# Substitutions in a nanobody against a PqqD family protein

The target is a PqqD family protein from a Methanophagales archaeon, possibly one domain of a longer chain.

Target sequence: MAEVINKKGELAKNQDGTVVLVNEKEQAFQADEPIIAIWQMCDGTRTKEDISTIVIEQTSMTTEDAEKLVSDIIGKLKEVELVT

The binder is a nanobody (VHH) of 121 residues, with three binding loops, CDR1 to CDR3.

Starting sequence: QVQLVESGGGLVQAGGSLRLSCAASGFTSLPIYVHWYRQAPGKEREWVAAIGVLLGTTHYADSVKGRFTISRDNAKNTVYLQMNSLKPEDTAVYYCNVRAYDANLRRYSYWGQGTQVTVSS

The two are predicted to dock like this:
């Protein structure tokens, strides 16, 4: 069974108004719209597969492209400890 | 080919209402937000509102909060901007903008042609 994904950290703004994600080690990462959106979907109720399904349903992306994009974003978020 | 087509602009008296539409087609990449911008004569283009495609989250500029409502009809792939309590300072060309991302997170920006909104006193 695939496990649900839990986001960690916080959404914050720098003094110049840029949006960042801050992990529990207080490291800040500038993130563009898709990274922030996928991170916000990781609310402890969705697996990676659930997130990919929403992307496929809500956009014109192919299944292959949506699965690659979601997997790549989740991997980056895990790498910087913004999800579990 | 990607197309964004705005409609619904016109001439309206102050205090009136208009509903703008942005119809999107031809995307093969991931649009995360649909944005509305406006540009009045002699001014810089200014951000107005946005709606997130995936969760429907809405955001507004302070100047329009409480008066404008952004929404999306997923079945029609169309975003609406309901503009109530219009003021002369809302007079502008309104543009729909989408930032789309491919599977490698490369960003592309697309703009519609704009629709004129004129609010008379």
């Amino acid at each position: 069974m695939a496990e649900v994904i839990n986001k960690k950290g916080e959404l914050a703004k720098n003094q110049d108004g840029t949006v960042v994600l801050v992990n529990e080690k207080e490291q800040a990462f500038q993130a563009d719209e898709p990274i922030i959106a996928i991170w916000q979907m990781c609310d402890g109720t969705r697996t990676k597969e659930d997130i990919s399904t929403i992307v496929i349903e809500q956009t014109s992306m192919t299944t292959e492209d949506a699965e690659k994009l979601v997997s790549d974003i989740i991997g980056k978020l895990k790498e910087v400890e913004l999800v579990t | 080919q990607v197309q964004l087509v705005e409609s619904g602009g016109g001439l309206v008296q102050a205090g009136g209402s208009l509903r703008l539409s942005c119809a999107a087609s031809g995307f093969t990449s991931l649009p995360i937000y649909v944005h509305w911008y406006r540009q009045a004569p002699g001014k810089e283009r200014e951000w107005v509102a946005a709606i997130g495609v995936l969760l429907g989250t809405t955001h507004y500029a302070d100047s329009v909060k409480g008066r404008f409502t952004i929404s999306r009809d997923n079945a029609k792939n169309t975003v609406y901007l309901q503009m109530n309590s219009l003021k002369p300072e809302d007079t502008a060309v309104y543009y729909c903008n989408v930032r789309a991302y491919d599977a490698n997170l490369r960003r592309y920006s697309y703009w519609g042609q704009g629709t004129q909104v004129t609010v008379s006193s």

The site is mostly helical. It includes the target's acidic D32 and E33, nonpolar P34, M41, V55, L69 and I73, and a loop from T59 to M61. Residues are numbered sequentially along each chain, not by an antibody scheme.

All structures and changes in binding here are predictions; none has been measured. Each design is built from, and compared with, the best so far, called the reference. At first this is the starting design.

## 1. R99H, D102Y and L105Y

In CDR3, R99 forms a salt bridge with target E33, D102 grazes target M61 and L69, and L105 rests on target P34, L69 and I73. Is this design predicted to bind worse?

Result: Yes, far worse. The model cannot place it reliably on the target. Mostly uncharged histidine may fail to replace the salt bridge, but either tyrosine could also be responsible.

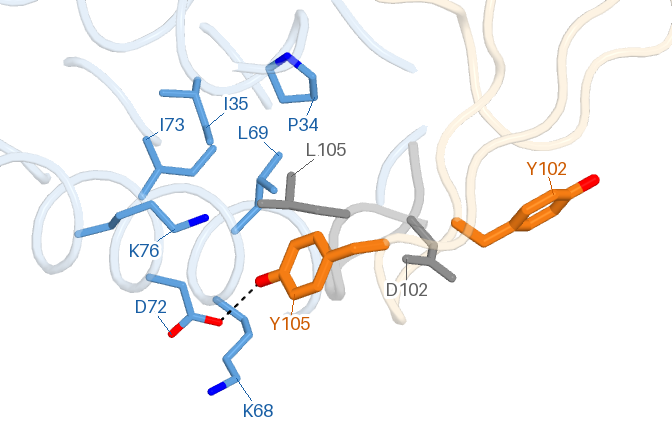
L105Y and D102Y near target P34, L69 and I73, with old side chains gray, new ones orange and target residues blue. The close-ups each come from a single predicted structure, whose polar contacts are dashed; some don't hold up in repeat predictions, and the text doesn't count them.

## 2. Y101E and N104G

In CDR3, Y101 hydrogen-bonds to target D32 and E33 and lies against both and P34. N104 hydrogen-bonds to target K68. Do the predictions advise against this pair?

Result: Yes, predicted binding drops sharply, and no dependable pose emerges. Glutamate brings negative charge to an acidic patch, while glycine may loosen the loop. This design cannot separate the two effects.

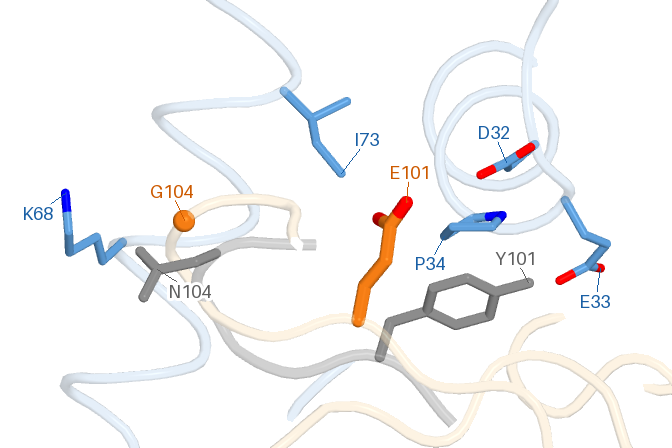
Y101E and N104G with target D32, E33, P34 and K68.

## 3. N104P

Here only CDR3's N104, the hydrogen-bond partner of target K68, changes. Is proline expected to be a help, a hindrance or neither?

Result: A major hindrance to predicted binding. The binder's position becomes uncertain. Proline removes the side-chain amide and restricts the backbone, so it may force CDR3 out of the shape that fits the target.

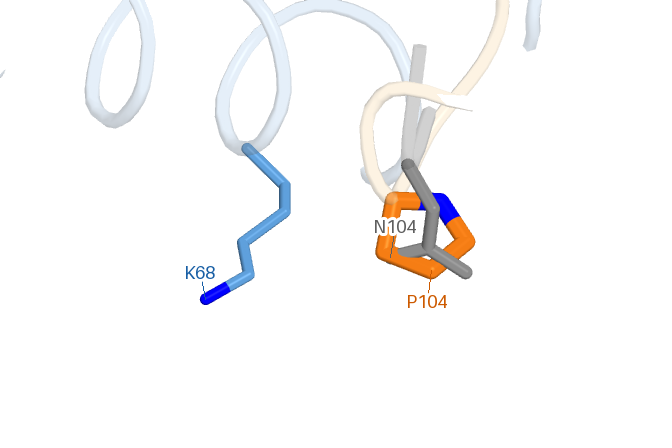
N104P beside target K68.

## 4. L55M and D102Y

L55 in CDR2 sits against target M41, and D102 in CDR3 has only slight contact with target M61 and L69. Is the modelled binding stronger or weaker than the reference's?

Result: Much weaker, with no trustworthy pose. Methionine is more flexible than leucine, and tyrosine much bulkier than aspartate. Both designs containing D102Y have fared badly, but neither isolates it.

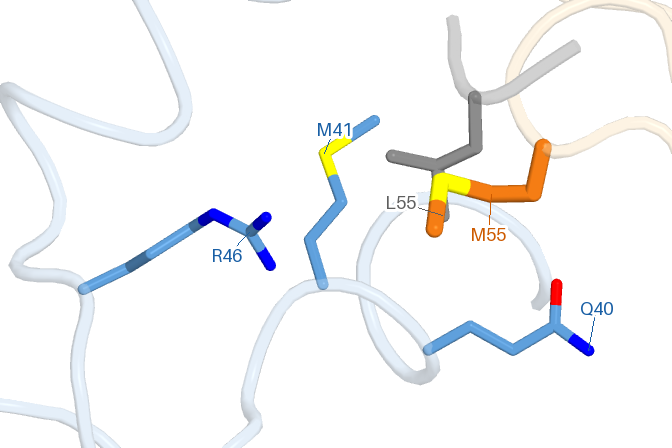
L55M near target Q40, M41 and R46.

## 5. Y101E

This substitution now comes alone, replacing the CDR3 tyrosine that contacts target D32, E33 and P34. What predicted outcome would you anticipate?

Result: A steep decline. The model again finds no convincing placement, so Y101E is damaging even without N104G. The likely cause is repulsion from the two target carboxylates, together with the loss of nonpolar surface against target P34.

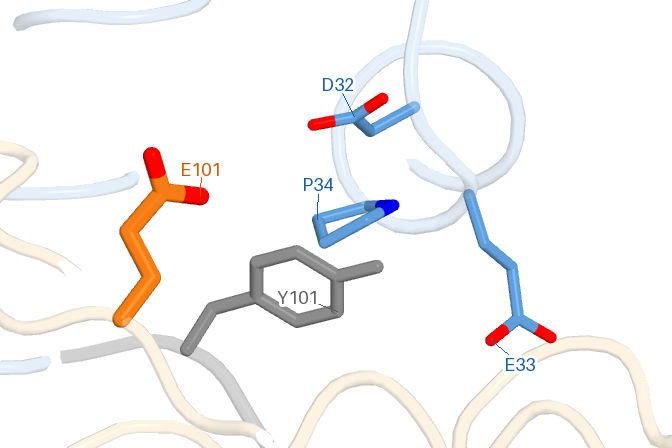
Y101E with target D32, E33 and P34.

## 6. H35G, V53S and L54N

H35 in CDR1 hydrogen-bonds to target E33. In CDR2, V53 touches target Q58, and L54 nestles against target M41 and V55. In what direction, if any, does predicted binding move?

Result: Far downward, leaving the pose unresolved. The design gives up a hydrogen-bonding side chain and makes two nonpolar residues polar. Any of these losses could matter.

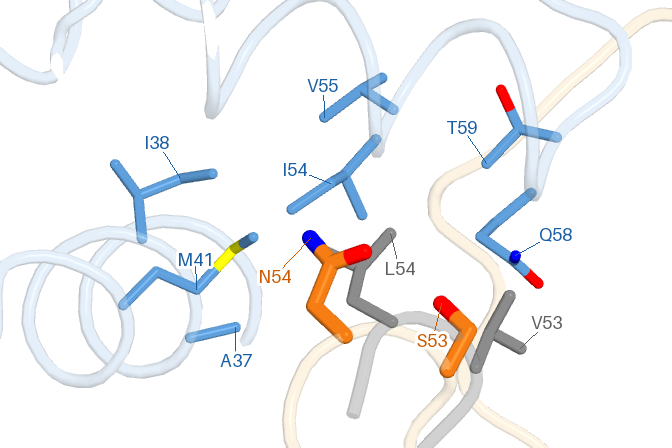
L54N and V53S, laid onto the earlier design's pose, near target M41, V55 and Q58.

## 7. L55I and L105F

CDR2's L55 contacts target M41, while CDR3's L105 contacts target P34, L69 and I73. Is this variant expected to bind worse?

Result: No, better, and it becomes the reference. I55 touches target Q40 as well as M41. F105 leaves target P34 and spans L69, D72, I73 and K76.

Elsewhere, binder I32 reaches target A37, and the backbone of binder A103 hydrogen-bonds to target K68. Binder L30 and P31 lose their packing against target T59, as does binder V53 against target Q58. Both substitutions preserve nonpolar character and may help by resettling the interface, but neither can take sole credit.

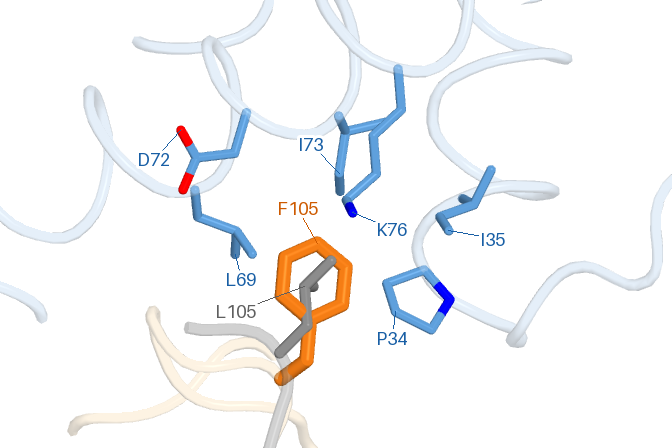
L105F among target L69, D72, I73 and K76.

## 8. S29A, Y101I and F105L

S29 in CDR1 brushes target T59 and M61. In CDR3, Y101 now hydrogen-bonds to target E33 and lies against E33 and P34, while F105 covers target L69, D72, I73 and K76. Should this set be avoided, going by the predictions?

Result: No, it boosts predicted binding and becomes the reference. The backbone of A29 hydrogen-bonds to target T59, I101 fits against target P34 and L69, and L105 retains target I73 and K76.

Binder F27 gains backbone hydrogen bonding to target S60, binder H35 bonds to target E33, and binder V53 regains target Q58, though binder I32 loses target A37. Better anchoring of CDR1 and a nonpolar fit at position 101 plausibly outweigh the tyrosine's lost hydrogen bond.

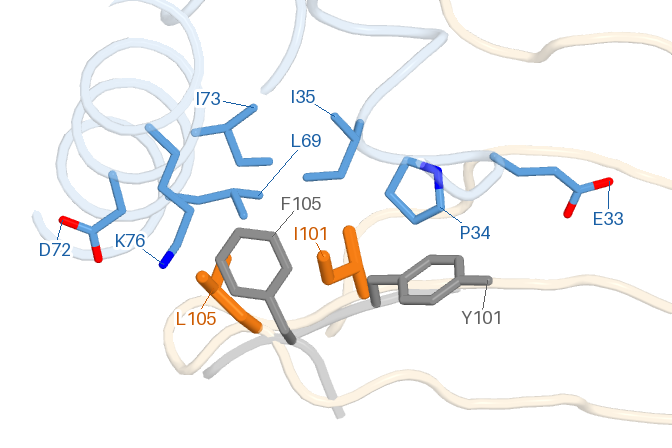
F105L and Y101I with target P34, L69, I73 and K76.

## 9. L30M, P31I and I55K

In CDR1, L30 lies against target V55 and L69, and P31 skims target Q58 and T59. CDR2's I55 meets target Q40 and M41. What is your verdict on predicted binding: help, hindrance or neither?

Result: A severe hindrance. No reliable complex is modelled. Lysine puts a charge beside nonpolar target M41, and losing the proline may relax CDR1, but the three effects remain entangled.

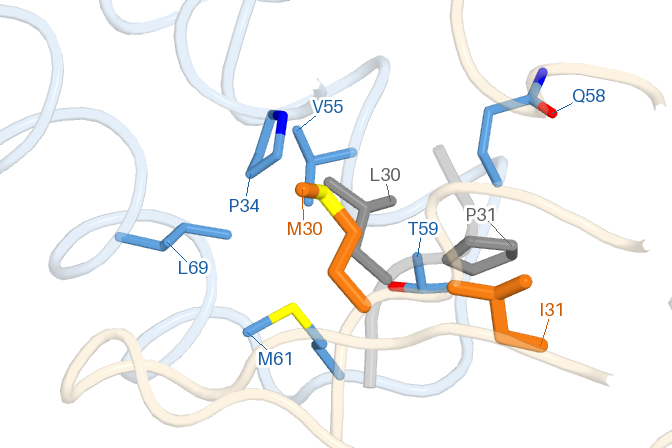
L30M and P31I near target V55, Q58, T59 and L69.

## 10. F27I, T28Y and R107D

In CDR1, the backbone of F27 hydrogen-bonds to target S60, and T28 lightly touches target T59, S60 and M61. CDR3's R107 forms a salt bridge with target D32. Is this predicted to be a stronger or weaker binder than the reference?

Result: Far weaker, and its placement is uncertain. R107D turns an attractive charge pair into a potentially repulsive one, although the CDR1 substitutions could also disturb the backbone bonding.

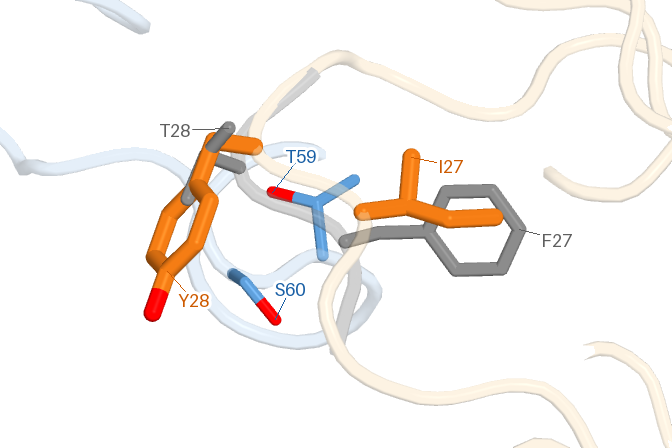
F27I and T28Y beside target T59 and S60.

## 11. Y33A, L54D and I55N

CDR1's Y33 leans on target E33. In CDR2, L54 contacts target M41, and I55 contacts target Q40 and M41. What would you expect the model to predict?

Result: A large decline in binding, without a credible pose. Alanine removes the ring, while aspartate and asparagine are poor partners for a methionine. Lost packing in either loop could explain it.

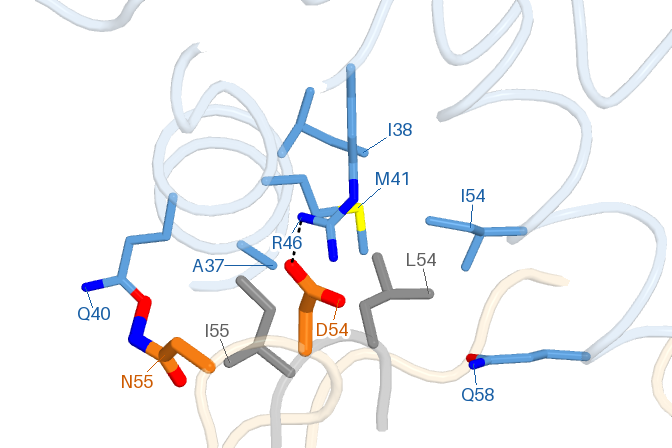
L54D and I55N near target Q40, M41 and R46.

## 12. Y33L

Only Y33, the CDR1 residue resting against target E33, is replaced. Which way, if at all, does computed binding go?

Result: Sharply downward. L33 still touches target E33, but the pose shifts. Binder F27 loses its backbone-to-backbone bond with target S60, and hydrogen bonds from binder A29 to target T59 and binder H35 to target E33 disappear. The tyrosine may therefore help position CDR1 as a whole.

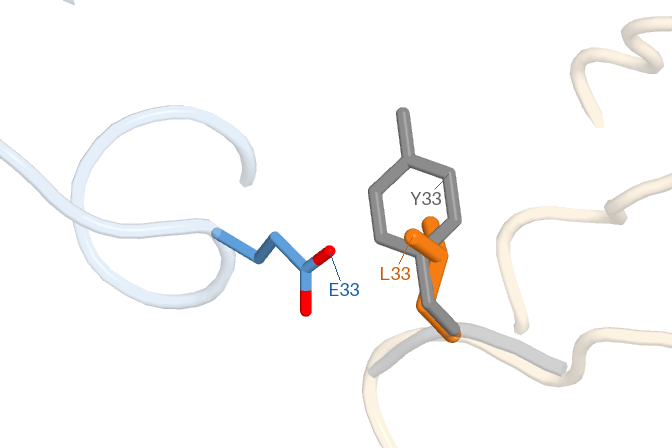
Y33L beside target E33.

## 13. I101P, A103S and N104D

All three lie in CDR3. I101 contacts target P34 and L69, A103 touches target D65 and bonds through its backbone to target K68, and N104 now only grazes that lysine. Will predicted binding be worse?

Result: Yes, much worse, and the model settles on no reliable pose. Although aspartate might attract target K68, proline could distort the loop. No single cause is established.

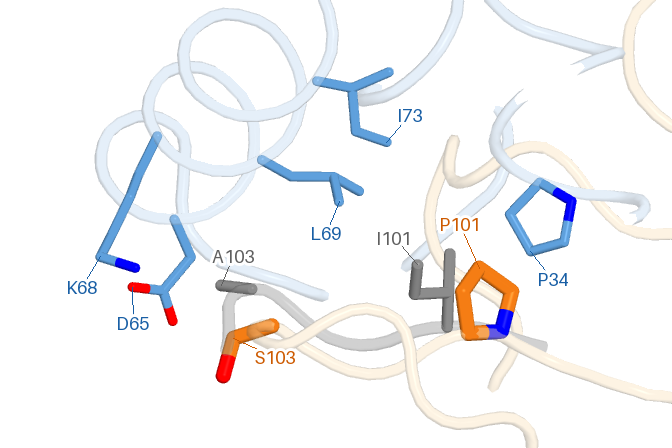
I101P and A103S, laid onto the earlier design's pose, near target P34, D65, K68 and L69.

## 14. I55L

This returns CDR2's I55, which contacts target Q40 and M41, to its starting identity. Do the predictions argue for avoiding it?

Result: No, predicted binding improves, and this becomes the reference. L55 touches the same two target residues. Binder L30 gains contact with target Q58, while binder F27 loses its backbone-to-backbone bond with target S60 but keeps another hydrogen bond to it. Leucine's branching may fit better here, though the contacts do not clearly explain the gain.

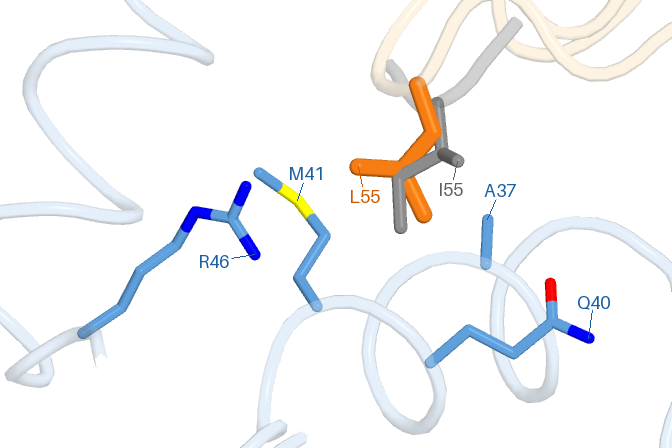
I55L with target Q40 and M41.

## 15. T28S, I32Y and Y33W

In CDR1, T28 brushes target T59, S60 and M61, I32 sits against target E33 and P34, and Y33 rests on target E33. Should these be expected to help, hinder or do neither?

Result: They greatly hinder predicted binding. W33 spreads across target D32, E33 and P34, but Y32 has no lasting contact, and S28 only skims target S60. Binder F27 and A29 lose their hydrogen bonds to target S60 and T59, and binder L30 loses target Q58. The larger rings may displace CDR1.

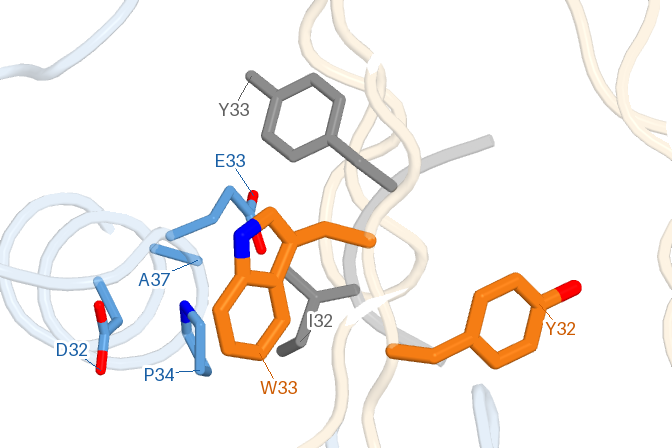
Y33W and I32Y near target D32, E33 and P34.

## 16. L30R and L55M

CDR1's L30 is surrounded by target V55, Q58, T59 and L69. CDR2's L55 lies against target Q40 and M41. Is predicted binding stronger or weaker than the reference's?

Result: Much weaker, with no dependable placement. Arginine brings charge into a largely nonpolar contact. L55M has now appeared in two poor designs, but never alone, so its contribution is unknown.

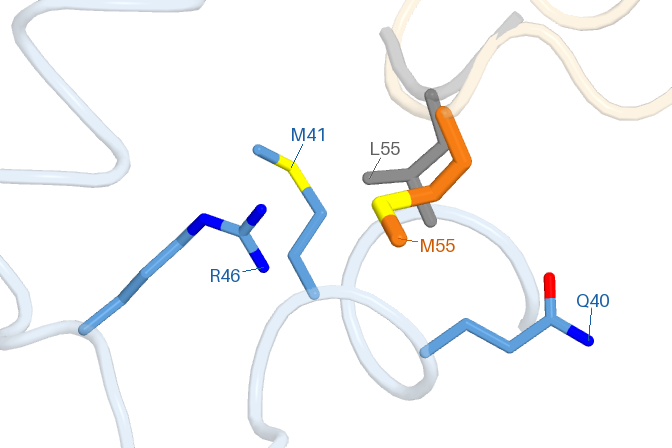
L55M, laid onto the earlier design's pose, near target Q40, M41 and R46.

## 17. R99F

R99 in CDR3 forms a salt bridge with target E33. What predicted outcome would you anticipate from phenylalanine?

Result: A large decline, and the pose becomes uncertain. Phenylalanine offers the target carboxylate neither positive charge nor a hydrogen-bond donor. This suggests the salt bridge matters, consistent with the poor design containing R99H.

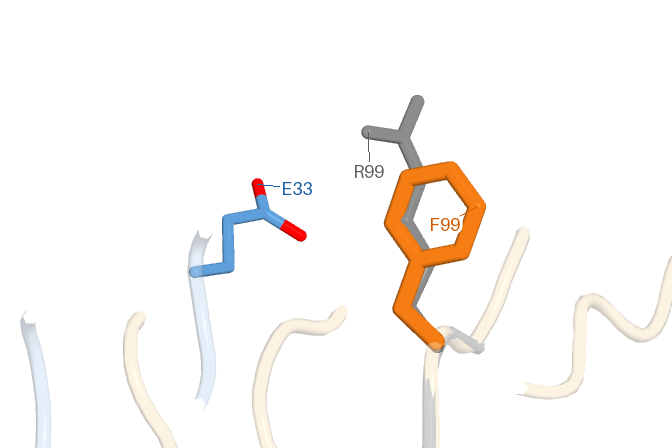
R99F, laid onto the earlier design's pose, beside target E33.

## The final design

The best overall is design 14, which is predicted to bind far better than the start and has a confidently modelled interface.

Final sequence: QVQLVESGGGLVQAGGSLRLSCAASGFTALPIYVHWYRQAPGKEREWVAAIGVLLGTTHYADSVKGRFTISRDNAKNTVYLQMNSLKPEDTAVYYCNVRAIDANLRRYSYWGQGTQVTVSS

Positions 55 and 105 have both returned to leucine, so only S29A and Y101I are carried through. Together they account for the net predicted gain, but neither was tried alone.

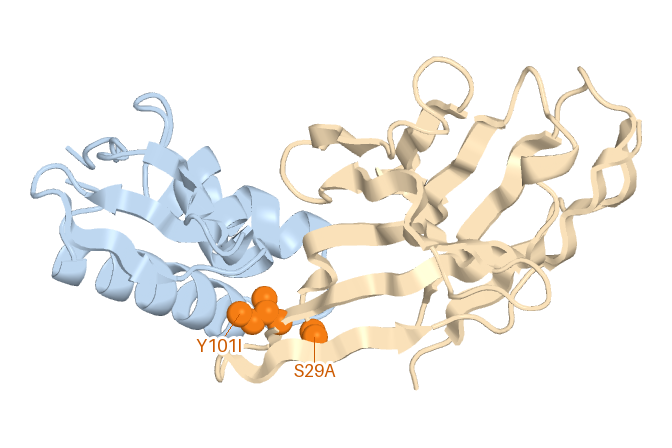
The final complex, with the target pale blue, the binder pale orange and side chains that differ from the start as orange spheres.

## What this target wants from a binder

At the target's acidic patch, the predictions favor positive and hydrogen-bonding partners: binder R99 and H35 for target E33, and binder R107 for target D32. They also favor keeping binder Y33 against target E33. Of these, only positions 99 and 33 were changed alone.

Around that patch, the favored designs use aliphatic side chains. Binder I101 meets target P34 and L69, I32 meets target P34, L30 meets target V55 and L69, L54 and L55 meet target M41, and L105 meets target I73. Position 55 prefers leucine to isoleucine, while position 105 can also accommodate phenylalanine.

Hydrogen bonds from the backbones of binder F27, A29 and A103 reach target S60, T59 and K68, and binder framework R72 bonds to target Q58. The predictions favor preserving the loop shapes that allow the backbone bonds, with alanine at position 29.

The clearest substitutions to avoid are Y101E, R99F, Y33L and N104P, each predicted to be very harmful alone. Polar or charged residues at binder positions 30, 54 and 55, aspartate at 107 and bulkier rings at 32 and 33 also look unfavorable, though that evidence comes only from combined substitutions.